A phenylalanine at the end of a helix lay at the centre of this site, with a tryptophan beside it and acidic side chains nearby. The target was a BON domain-containing protein from Hyphomicrobiales, and the binder was a 116-residue nanobody. No affinity measurements stood behind this work: the structures and binding outcomes were all predictions.

Target sequence: MAWWIPGSRDVINGIAVTPPEQDAPILVEEAVRLALEKDPLVDAAQVRVGVRRRVVRLTGWTKTEAIRAAAEADAWFVFSVDDVINEIEVGS

Starting nanobody: QVQLQESGGGLVQAGGSLRLSCAASGNITSSDPMGWYRQAPGKEREFVAGIVGDYTRYADSVKGRFTISRDNAKNTVYLQMNSLKPEDTAVYYCAATDGERRRRYWGQGTQVTVSS

Backbone model:
Amino acid sequence: MAWWIPGSRDVINGIAVTPPEQDAPILVEEAVRLALEKDPLVDAAQVRVGVRRRVVRLTGWTKTEAIRAAAEADAWFVFSVDDVINEIEVGS
Amino acid sequence: QVQLQESGGGLVQAGGSLRLSCAASGNITSSDPMGWYRQAPGKEREFVAGIVGDYTRYADSVKGRFTISRDNAKNTVYLQMNSLKPEDTAVYYCAATDGERRRRYWGQGTQVTVSS
Repeated sequence: MAWWIPGSRDVINGIAVTPPEQDAPILVEEAVRLALEKDPLVDAAQVRVGVRRRVVRLTGWTKTEAIRAAAEADAWFVFSVDDVINEIEVGS
Repeated sequence: QVQLQESGGGLVQAGGSLRLSCAASGNITSSDPMGWYRQAPGKEREFVAGIVGDYTRYADSVKGRFTISRDNAKNTVYLQMNSLKPEDTAVYYCAATDGERRRRYWGQGTQVTVSS
């Protein structure tokens, strides 16, 4: 399945149509990354953020489950996020 | 199915206070994120405050003035809004995330109007 590519033009019935730019993945990714960076519990350097449409995928590592849960909550609190897939590993 | 009911909005003078309530029905627990968002006319809906368990977060524009809290027995989240400013005027929406179904649910919104 091909991912949506920002800036692509679609042609429908011979008429060029520009898709609406509602919540570009890069803007969602930046908002989530900023939220993680502002969280003193989370070492943002240890967490990777991936975004497709409005679904956020978190990978990487945190020291505790509490920190992993905080990172997920930070992503959920971003308005333009529809789902969070938390694949962060916990080391103890 | 989750339903959210906001209350407590209204008209208040600048410097005043309001307390918003959001009662959740359905299978929402204290481990599910809940939060408040707002949308002023002509602007995008923005995060205000969020809570999951004992963890809370605030938008920079409301830190020190707004407090989010949760009553787990009533499955209700509150937003205490102090030192209100005209720029806080917006429709305030409650949201809850059902981690089991991985969906976010929204309330109908409650209007807060702060006059100078």

Residues were numbered sequentially along each chain, without an antibody numbering scheme. At the start, the nanobody's Pro33, Tyr37, Phe47, Tyr55 and Arg57 surrounded that central phenylalanine, the target's Phe77. On one side, the nanobody's CDR2 loop faced the target's Asp39 and Asp74. On the other, its CDR3 loop reached the target's Trp76, the loop following the helix, and a strand bearing Asp83. Each trial altered the best design so far, called the baseline, and was compared with it.

## Trial 1: Gly99Met

The Gly99Met variant, changed in CDR3, had higher predicted affinity than the baseline. Glycine had made no steady contact, whereas methionine lay against Glu72 and Trp76 on the target's helix. The pose shifted, and the nanobody's Arg104 also settled against that tryptophan. A flexible, nonpolar side chain probably helped by covering exposed helix surface. The change was carried forward.

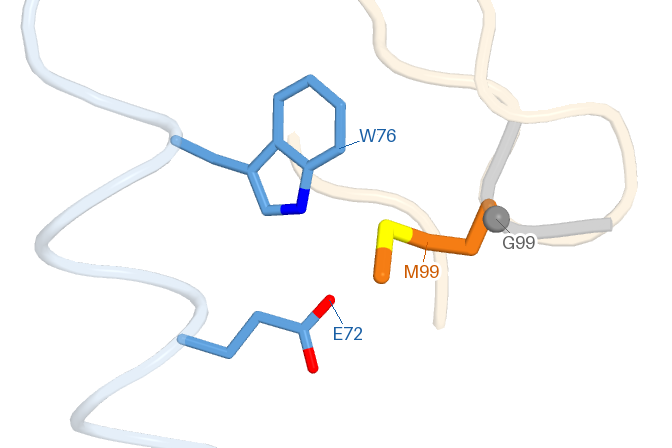
Gly99Met beside the target's Glu72 and Trp76, with the old side chain in gray, the new one in orange and target residues in blue. Throughout, dashed lines are the polar contacts of just the one model drawn; some don't hold up in repeat predictions, and the text doesn't count them.

## Trial 2: Arg102Leu

The sequence containing Arg102Leu, also in CDR3, was predicted to bind far more loosely. Arginine had formed a salt bridge with the target's Asp83 and a hydrogen bond to the backbone of Val84. Leucine's side chain could supply neither, which may explain why the variant could not be placed reliably. The baseline stood.

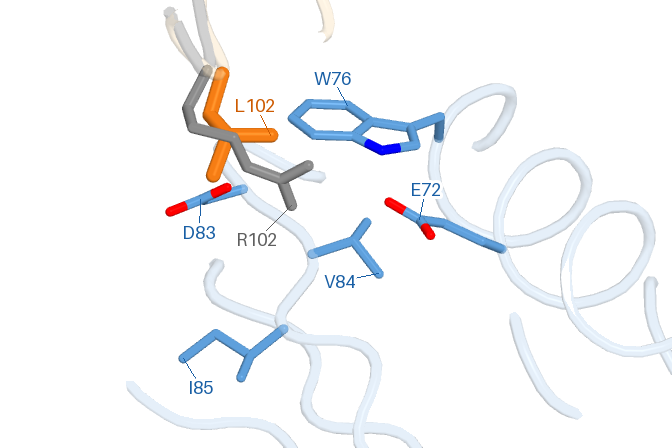
Arg102Leu laid onto the earlier design's pose, near the target's Trp76, Asp83 and Val84.

## Trial 3: Arg57His

Arg57His, in CDR2, came out far worse than the baseline in predicted binding and was dropped. Arginine had paired with the target's Asp39 and Asp74, hydrogen-bonded to the backbone of Ala35 and rested against Phe77. Histidine is shorter, more rigid and usually neutral. No dependable pose emerged to show which of those differences mattered.

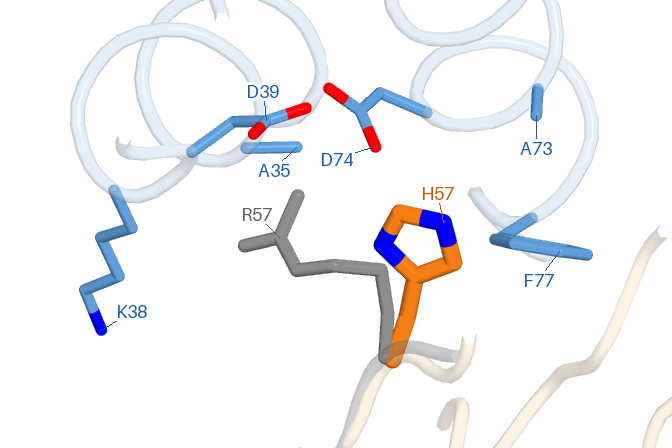
Arg57His laid onto the earlier design's pose, near the target's Ala35, Asp39, Asp74 and Phe77.

## Trial 4: Arg102Gly

The bottom line on Arg102Gly was much poorer predicted binding. With no side chain, this CDR3 position had nothing to extend toward the target's Asp83 and Val84, and the pose became uncertain. Glycine may also have loosened the loop. Arginine was retained.

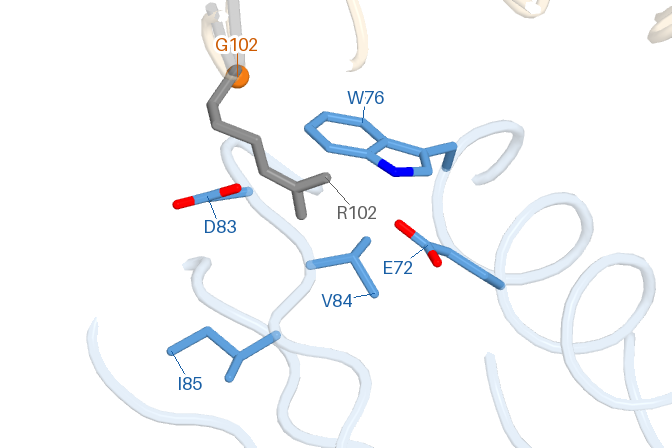
Arg102Gly laid onto the earlier design's pose, near the target's Asp83, Val84 and Ile85.

## Trial 5: Arg102Gln

The Arg102Gln variant, set against the baseline, was a weaker binder in the prediction and was not kept. Glutamine preserved the hydrogen bond to the target's Val84 backbone, made another to Asp83 and touched Trp76. The nanobody's Arg104 also gained contact with the target's Phe79. The salt bridge was gone, however, suggesting that a neutral hydrogen-bond donor replaced only part of what arginine offered.

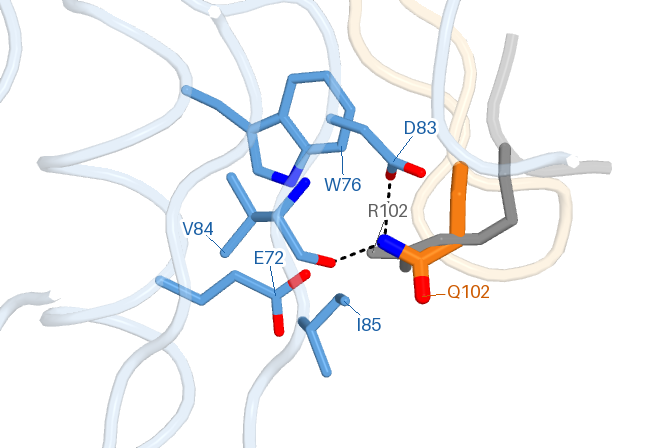
Arg102Gln with the target's Trp76, Asp83 and Val84.

## Trial 6: Arg104Phe

For the CDR3 variant Arg104Phe, computed affinity was far lower than the baseline's. Arginine had lain against the target's Trp76 and hydrogen-bonded to the backbone of Trp76, Val78, Phe79 and Val81. The end of a helix exposes carbonyl oxygens that suit a positively charged donor. Phenylalanine could not bond to them, a likely reason that no reliable pose was found. The change was discarded.

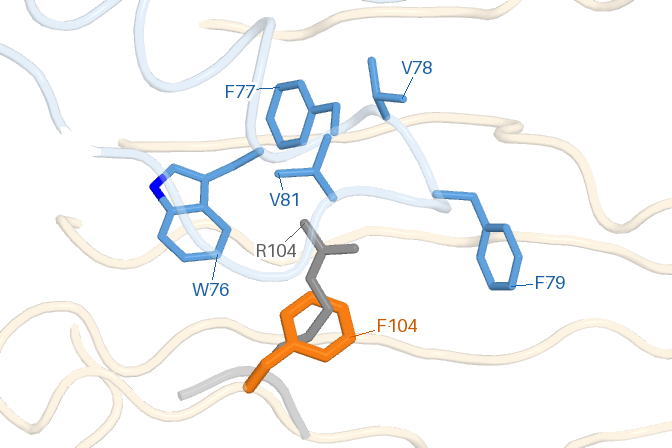
Arg104Phe laid onto the earlier design's pose, near the target's Trp76, Val78, Phe79 and Val81.

## Trial 7: Arg102Pro

With Arg102Pro, the nanobody was expected to bind much more loosely, and the baseline stayed. Proline removed the group that had bonded to the target's Asp83 and Val84, and it would also have constrained the CDR3 backbone. The complex could not be modelled with confidence, so the two effects could not be separated.

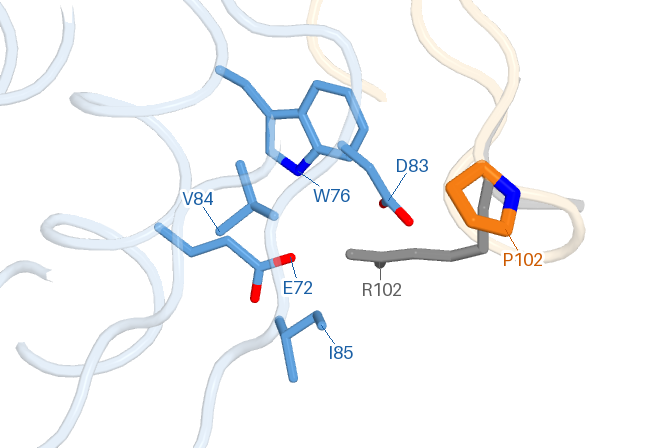
Arg102Pro laid onto the earlier design's pose, near the target's Trp76, Asp83 and Val84.

## Trial 8: Arg104Tyr

Compared with the baseline, Arg104Tyr was predicted to be far worse and was set aside. Tyrosine can donate a hydrogen bond, but a lone hydroxyl on a rigid ring was probably a poor substitute for arginine along the target's backbone from Trp76 to Val81. The variant's placement remained unresolved.

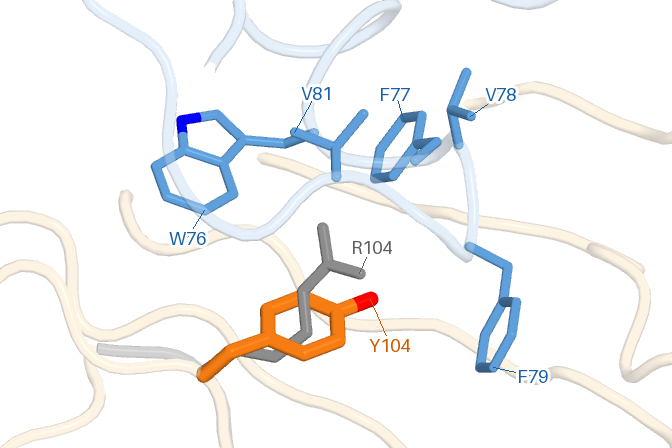
Arg104Tyr laid onto the earlier design's pose, near the target's Trp76, Val78, Phe79 and Val81.

## Trial 9: Arg57Tyr and Arg102Ser

The net result of Arg57Tyr with Arg102Ser was poorer predicted binding, and neither was kept. In CDR2, Tyr57 stayed against the target's Asp39 and Phe77 and hydrogen-bonded to Asp39, but arginine's salt bridges and its bond to the Ala35 backbone were lost. In CDR3, Ser102 only grazed the target's Trp76, Asp83 and Val84. The nanobody's Val52 gained contact with the target's Ala73. Either change could have caused the decline.

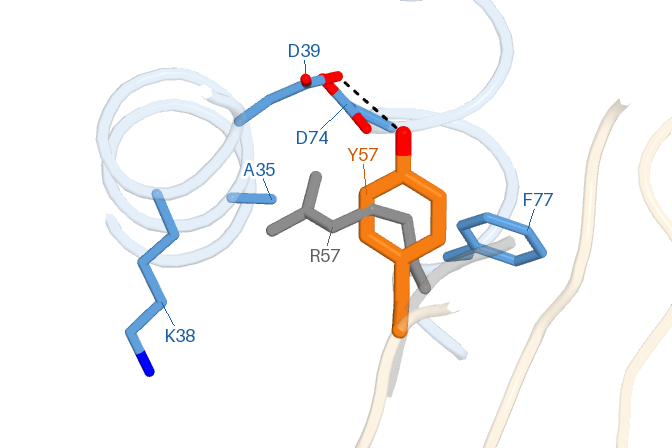
Arg57Tyr with the target's Ala35, Asp39, Asp74 and Phe77.

## Trial 10: Thr97Val

The Thr97Val variant, changed in CDR3, was modelled as a stronger binder than the baseline. Both residues sat against the target's Trp76. Valine has nearly threonine's shape, with a methyl in place of the hydroxyl, so it plausibly made a better nonpolar partner for the ring. Nearby, the nanobody's Arg102 added close contact with the target's Asp83, while Arg104 lost its bond to the target's Phe79 backbone. Val97 joined Met99 in the baseline.

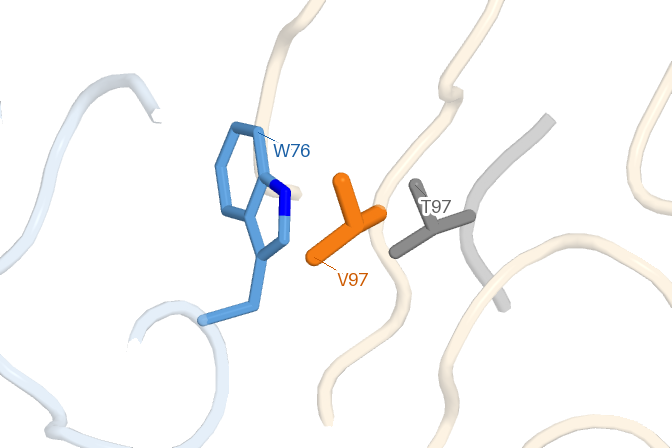
Thr97Val beside the target's Trp76.

## Trial 11: Tyr55Gly and Arg104Ser

The variant combining Tyr55Gly and Arg104Ser had far lower predicted affinity and was dropped. In CDR2, Tyr55 had hydrogen-bonded to the target's Asp39 and Asp74 and covered Leu41, Ala70 and Ala73. Glycine removed that side chain, while serine was probably too short to replace Arg104 at the end of the target's helix. With both sides of the interface altered and no trustworthy pose, the loss could not be apportioned.

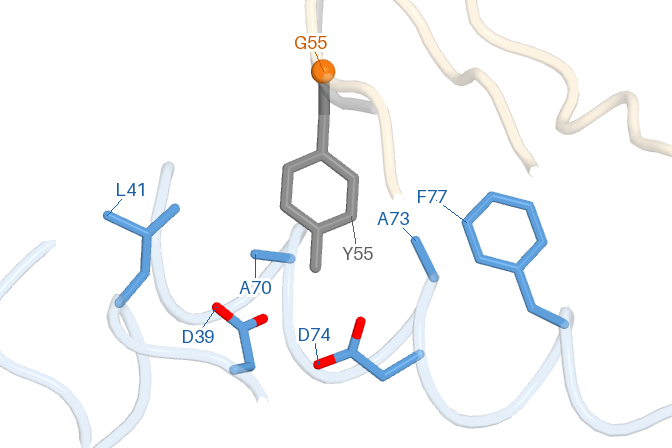
Tyr55Gly laid onto the earlier design's pose, near the target's Asp39, Leu41, Ala70, Ala73 and Asp74.

## Trial 12: Tyr55His and Arg57Tyr

The sequence containing Tyr55His and Arg57Tyr was predicted to bind more loosely, leaving the baseline in place. In a shifted pose, His55 touched only the target's Leu41, and Tyr57 only Phe77. The former bonds from these CDR2 positions to the target's Asp39, Asp74 and Lys38 backbone disappeared. The nanobody's Pro33 and Val52 reached the target's Ala73, and Arg104 regained its bond to the Phe79 backbone, but these gains apparently did not compensate.

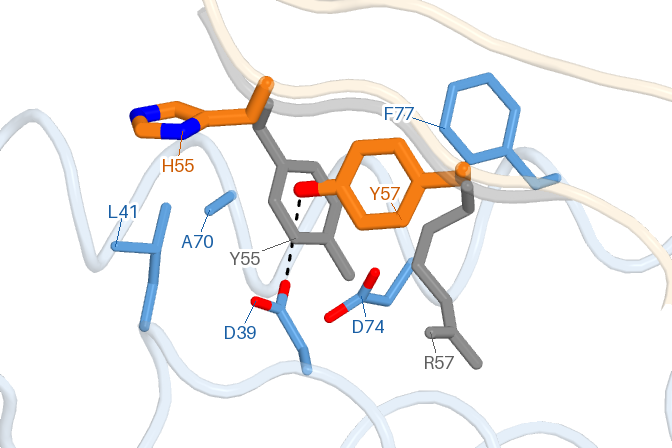
Arg57Tyr and Tyr55His, with the old binder laid onto the new pose, near the target's Asp39, Leu41, Asp74 and Phe77.

## Trial 13: Arg104Val

Arg104Val fared worse than the baseline in computed binding and was not adopted. Valine touched the target's Phe79 but made none of arginine's backbone bonds, the likely cost. The pose moved, and framework residues Tyr37 and Arg45 lost their packing against the target's Phe77 and Phe79, respectively. In exchange, the nanobody's Pro33 met the target's Trp76, its Ala95 met Phe79, and its Tyr37 bonded to the Val78 backbone.

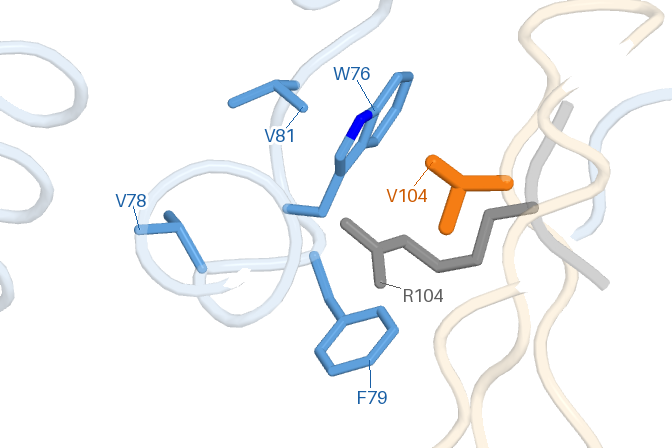
Arg104Val with the target's Trp76, Val78, Phe79 and Val81.

## Trial 14: Arg104Asn

The bottom line on Arg104Asn was far poorer predicted binding, so arginine stayed. Asparagine touched the target's Phe79 and kept only the backbone bond to Val81. As the pose shifted, the nanobody's Pro33 gained the target's Trp76, but its Tyr37, Arg45 and Tyr55 lost their packing against Phe77, Phe79 and Leu41, respectively. A short, neutral donor seemed unable to hold the original arrangement, although the contacts did not clearly explain why it did worse than valine.

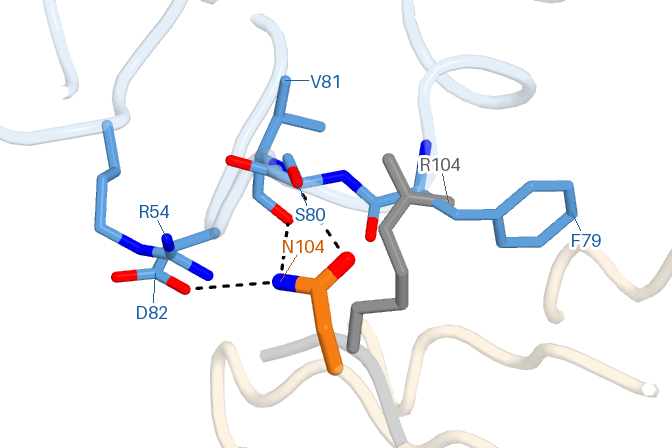
Arg104Asn, with the old binder laid onto the new pose, near the target's Phe79, Ser80, Val81 and Asp82.

## Trial 15: Tyr55His and Arg57Leu

The variant with Tyr55His and Arg57Leu, set against the baseline, was a stronger predicted binder, and both changes were carried forward. His55 hydrogen-bonded to the target's Asp39 and lay against Asp39, Leu41 and Ala70. Leu57 kept arginine's packing against Asp39 and Phe77, though neither new residue bonded to Asp74. The nanobody's Pro33 and Val52 gained the target's Ala73, and its Arg102 gained Trp76 as Met99 lost it.

This variant differed from that of trial 12 only at position 57, so leucine suited the spot better than tyrosine when paired with His55. It may have fitted beside the target's Phe77 while letting histidine reach Asp39. Whether His55 itself helped was not isolated.

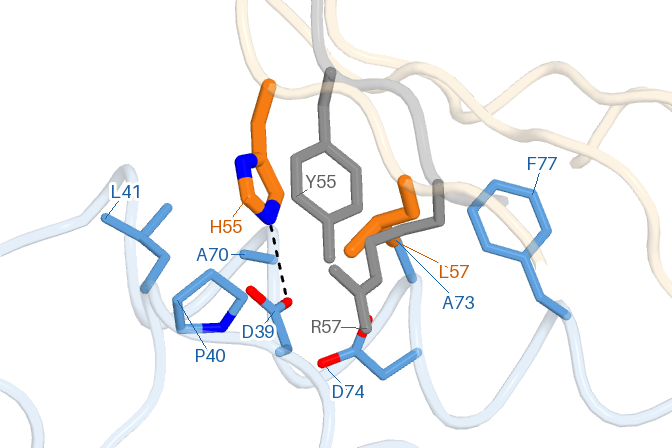
Tyr55His and Arg57Leu with the target's Asp39, Leu41, Ala70, Asp74 and Phe77.

## Trial 16: Gly50Ala

The CDR2 variant Gly50Ala had lower predicted affinity than the baseline. Glycine had only brushed the target's Phe77. Alanine made firmer contact with the ring, but the nanobody's Leu57 lost its own. The added methyl may have crowded the space around the phenylalanine, and glycine was retained.

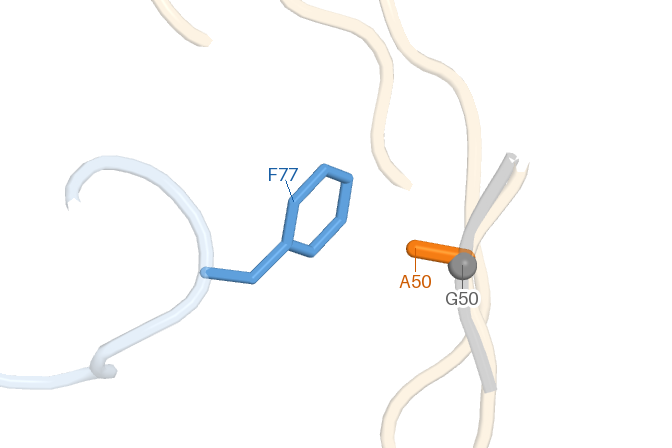
Gly50Ala beside the target's Phe77.

## Trial 17: Arg102Ile

The sequence containing Arg102Ile was expected to bind far more loosely and was discarded. In this baseline, arginine lay against the target's Trp76 and Asp83 and formed a salt bridge with the latter. Isoleucine offered nonpolar bulk but no partner for the acid, and no convincing pose resulted. As with leucine, the missing polar group was the probable cause.

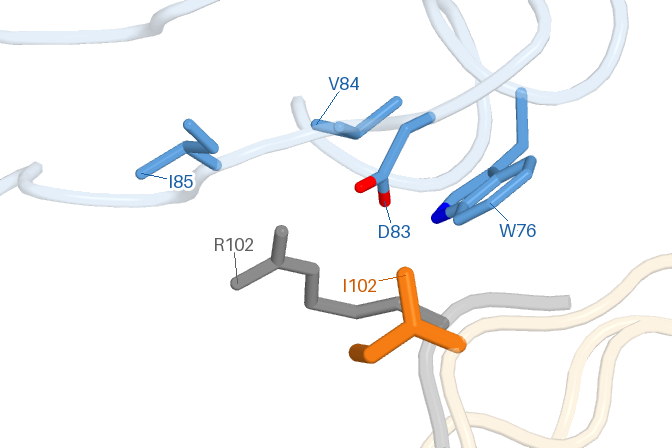
Arg102Ile with the target's Trp76, Asp83, Val84 and Ile85.

## Trial 18: Arg104Tyr

Arg104Tyr, now tested on the updated baseline, came out far worse in the prediction and was not kept. Arginine had been bonding to the backbone of the target's Trp76, Val78, Phe79 and Val81, and tyrosine again left the pose in doubt. The changes adopted since trial 8 had apparently not relieved the dependence on this arginine.

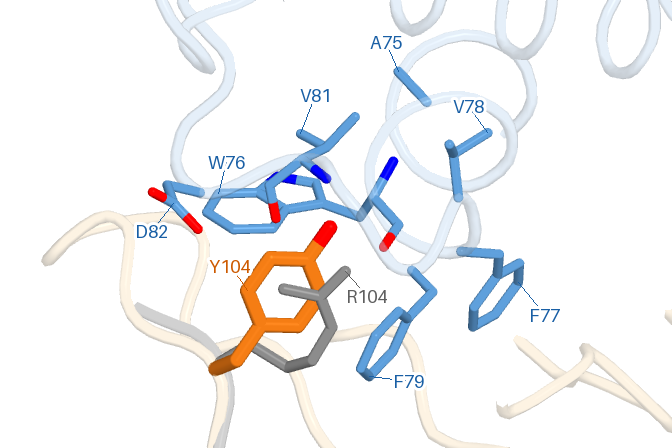
Arg104Tyr laid onto the earlier design's pose, near the target's Trp76, Val78, Phe79 and Val81.

## Trial 19: Leu57Trp and Arg104Ser

Together, Leu57Trp and Arg104Ser gave much poorer predicted binding, and the baseline was unchanged. Trp57 traded leucine's contacts with the target's Asp39 and Phe77 for Ala73 and Asp74, hydrogen-bonding to the latter. Ser104 scarcely reached the target's Trp76 and made none of arginine's backbone bonds. The nanobody's Ala95 gained the target's Phe77, while its Arg102 lost packing against Asp83. Given the earlier trials, losing Arg104 could account for the decline, but tryptophan's own effect remained unknown.

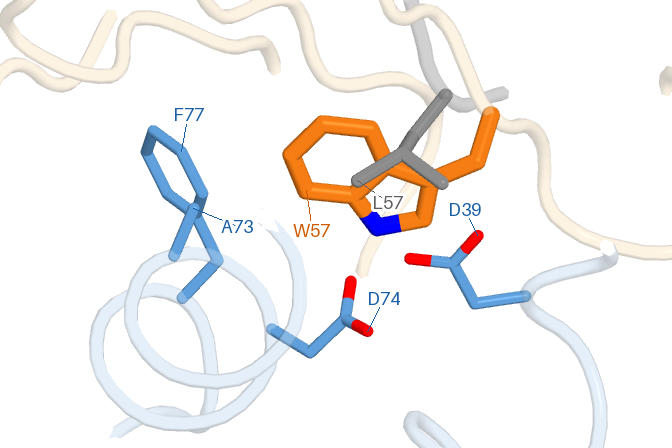
Leu57Trp with the target's Asp39, Ala73, Asp74 and Phe77.

## The resulting design

The best design came from trial 15 and carried Tyr55His, Arg57Leu, Thr97Val and Gly99Met. It was predicted to bind far better than the starting nanobody, with a confidently modelled interface.

Final nanobody: QVQLQESGGGLVQAGGSLRLSCAASGNITSSDPMGWYRQAPGKEREFVAGIVGDHTLYADSVKGRFTISRDNAKNTVYLQMNSLKPEDTAVYYCAAVDMERRRRYWGQGTQVTVSS

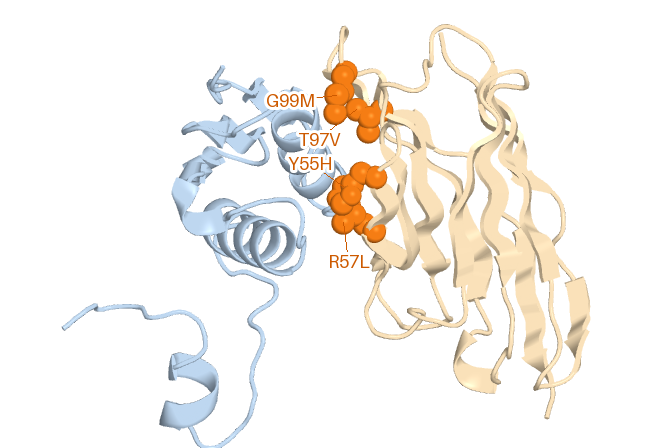
The whole final complex, with the target in pale blue, the nanobody in pale orange and the side chains that differ from the start as orange spheres.

## What the target wanted

Above all, the predictions favored long, positively charged hydrogen-bond donors at nanobody positions 102 and 104. Arg102 paired with the target's Asp83, and Arg104 bonded to the backbone where the target's helix turned into a loop. No replacement tried matched either one. On the helix itself, nonpolar side chains were preferred: Val97 against the target's Trp76, and Met99 against Glu72 and Ala73.

In CDR2, the favored pair was His55, bonding to the target's Asp39, and Leu57, resting against Phe77. Salt bridges from position 57 were dispensable in that combination. The nanobody's Pro33, Tyr37 and Phe47 also enclosed the target's Phe77, its Tyr37, Arg45 and Trp106 met Phe79, and its Asp60 paired with Lys38, though none of these nanobody positions was varied.

The predictions argued against removing either of those CDR3 arginines, even for a polar residue, and against adding bulk at Gly50. Rings at position 57 appeared only in variants with weaker predicted binding, although only histidine was tested alone.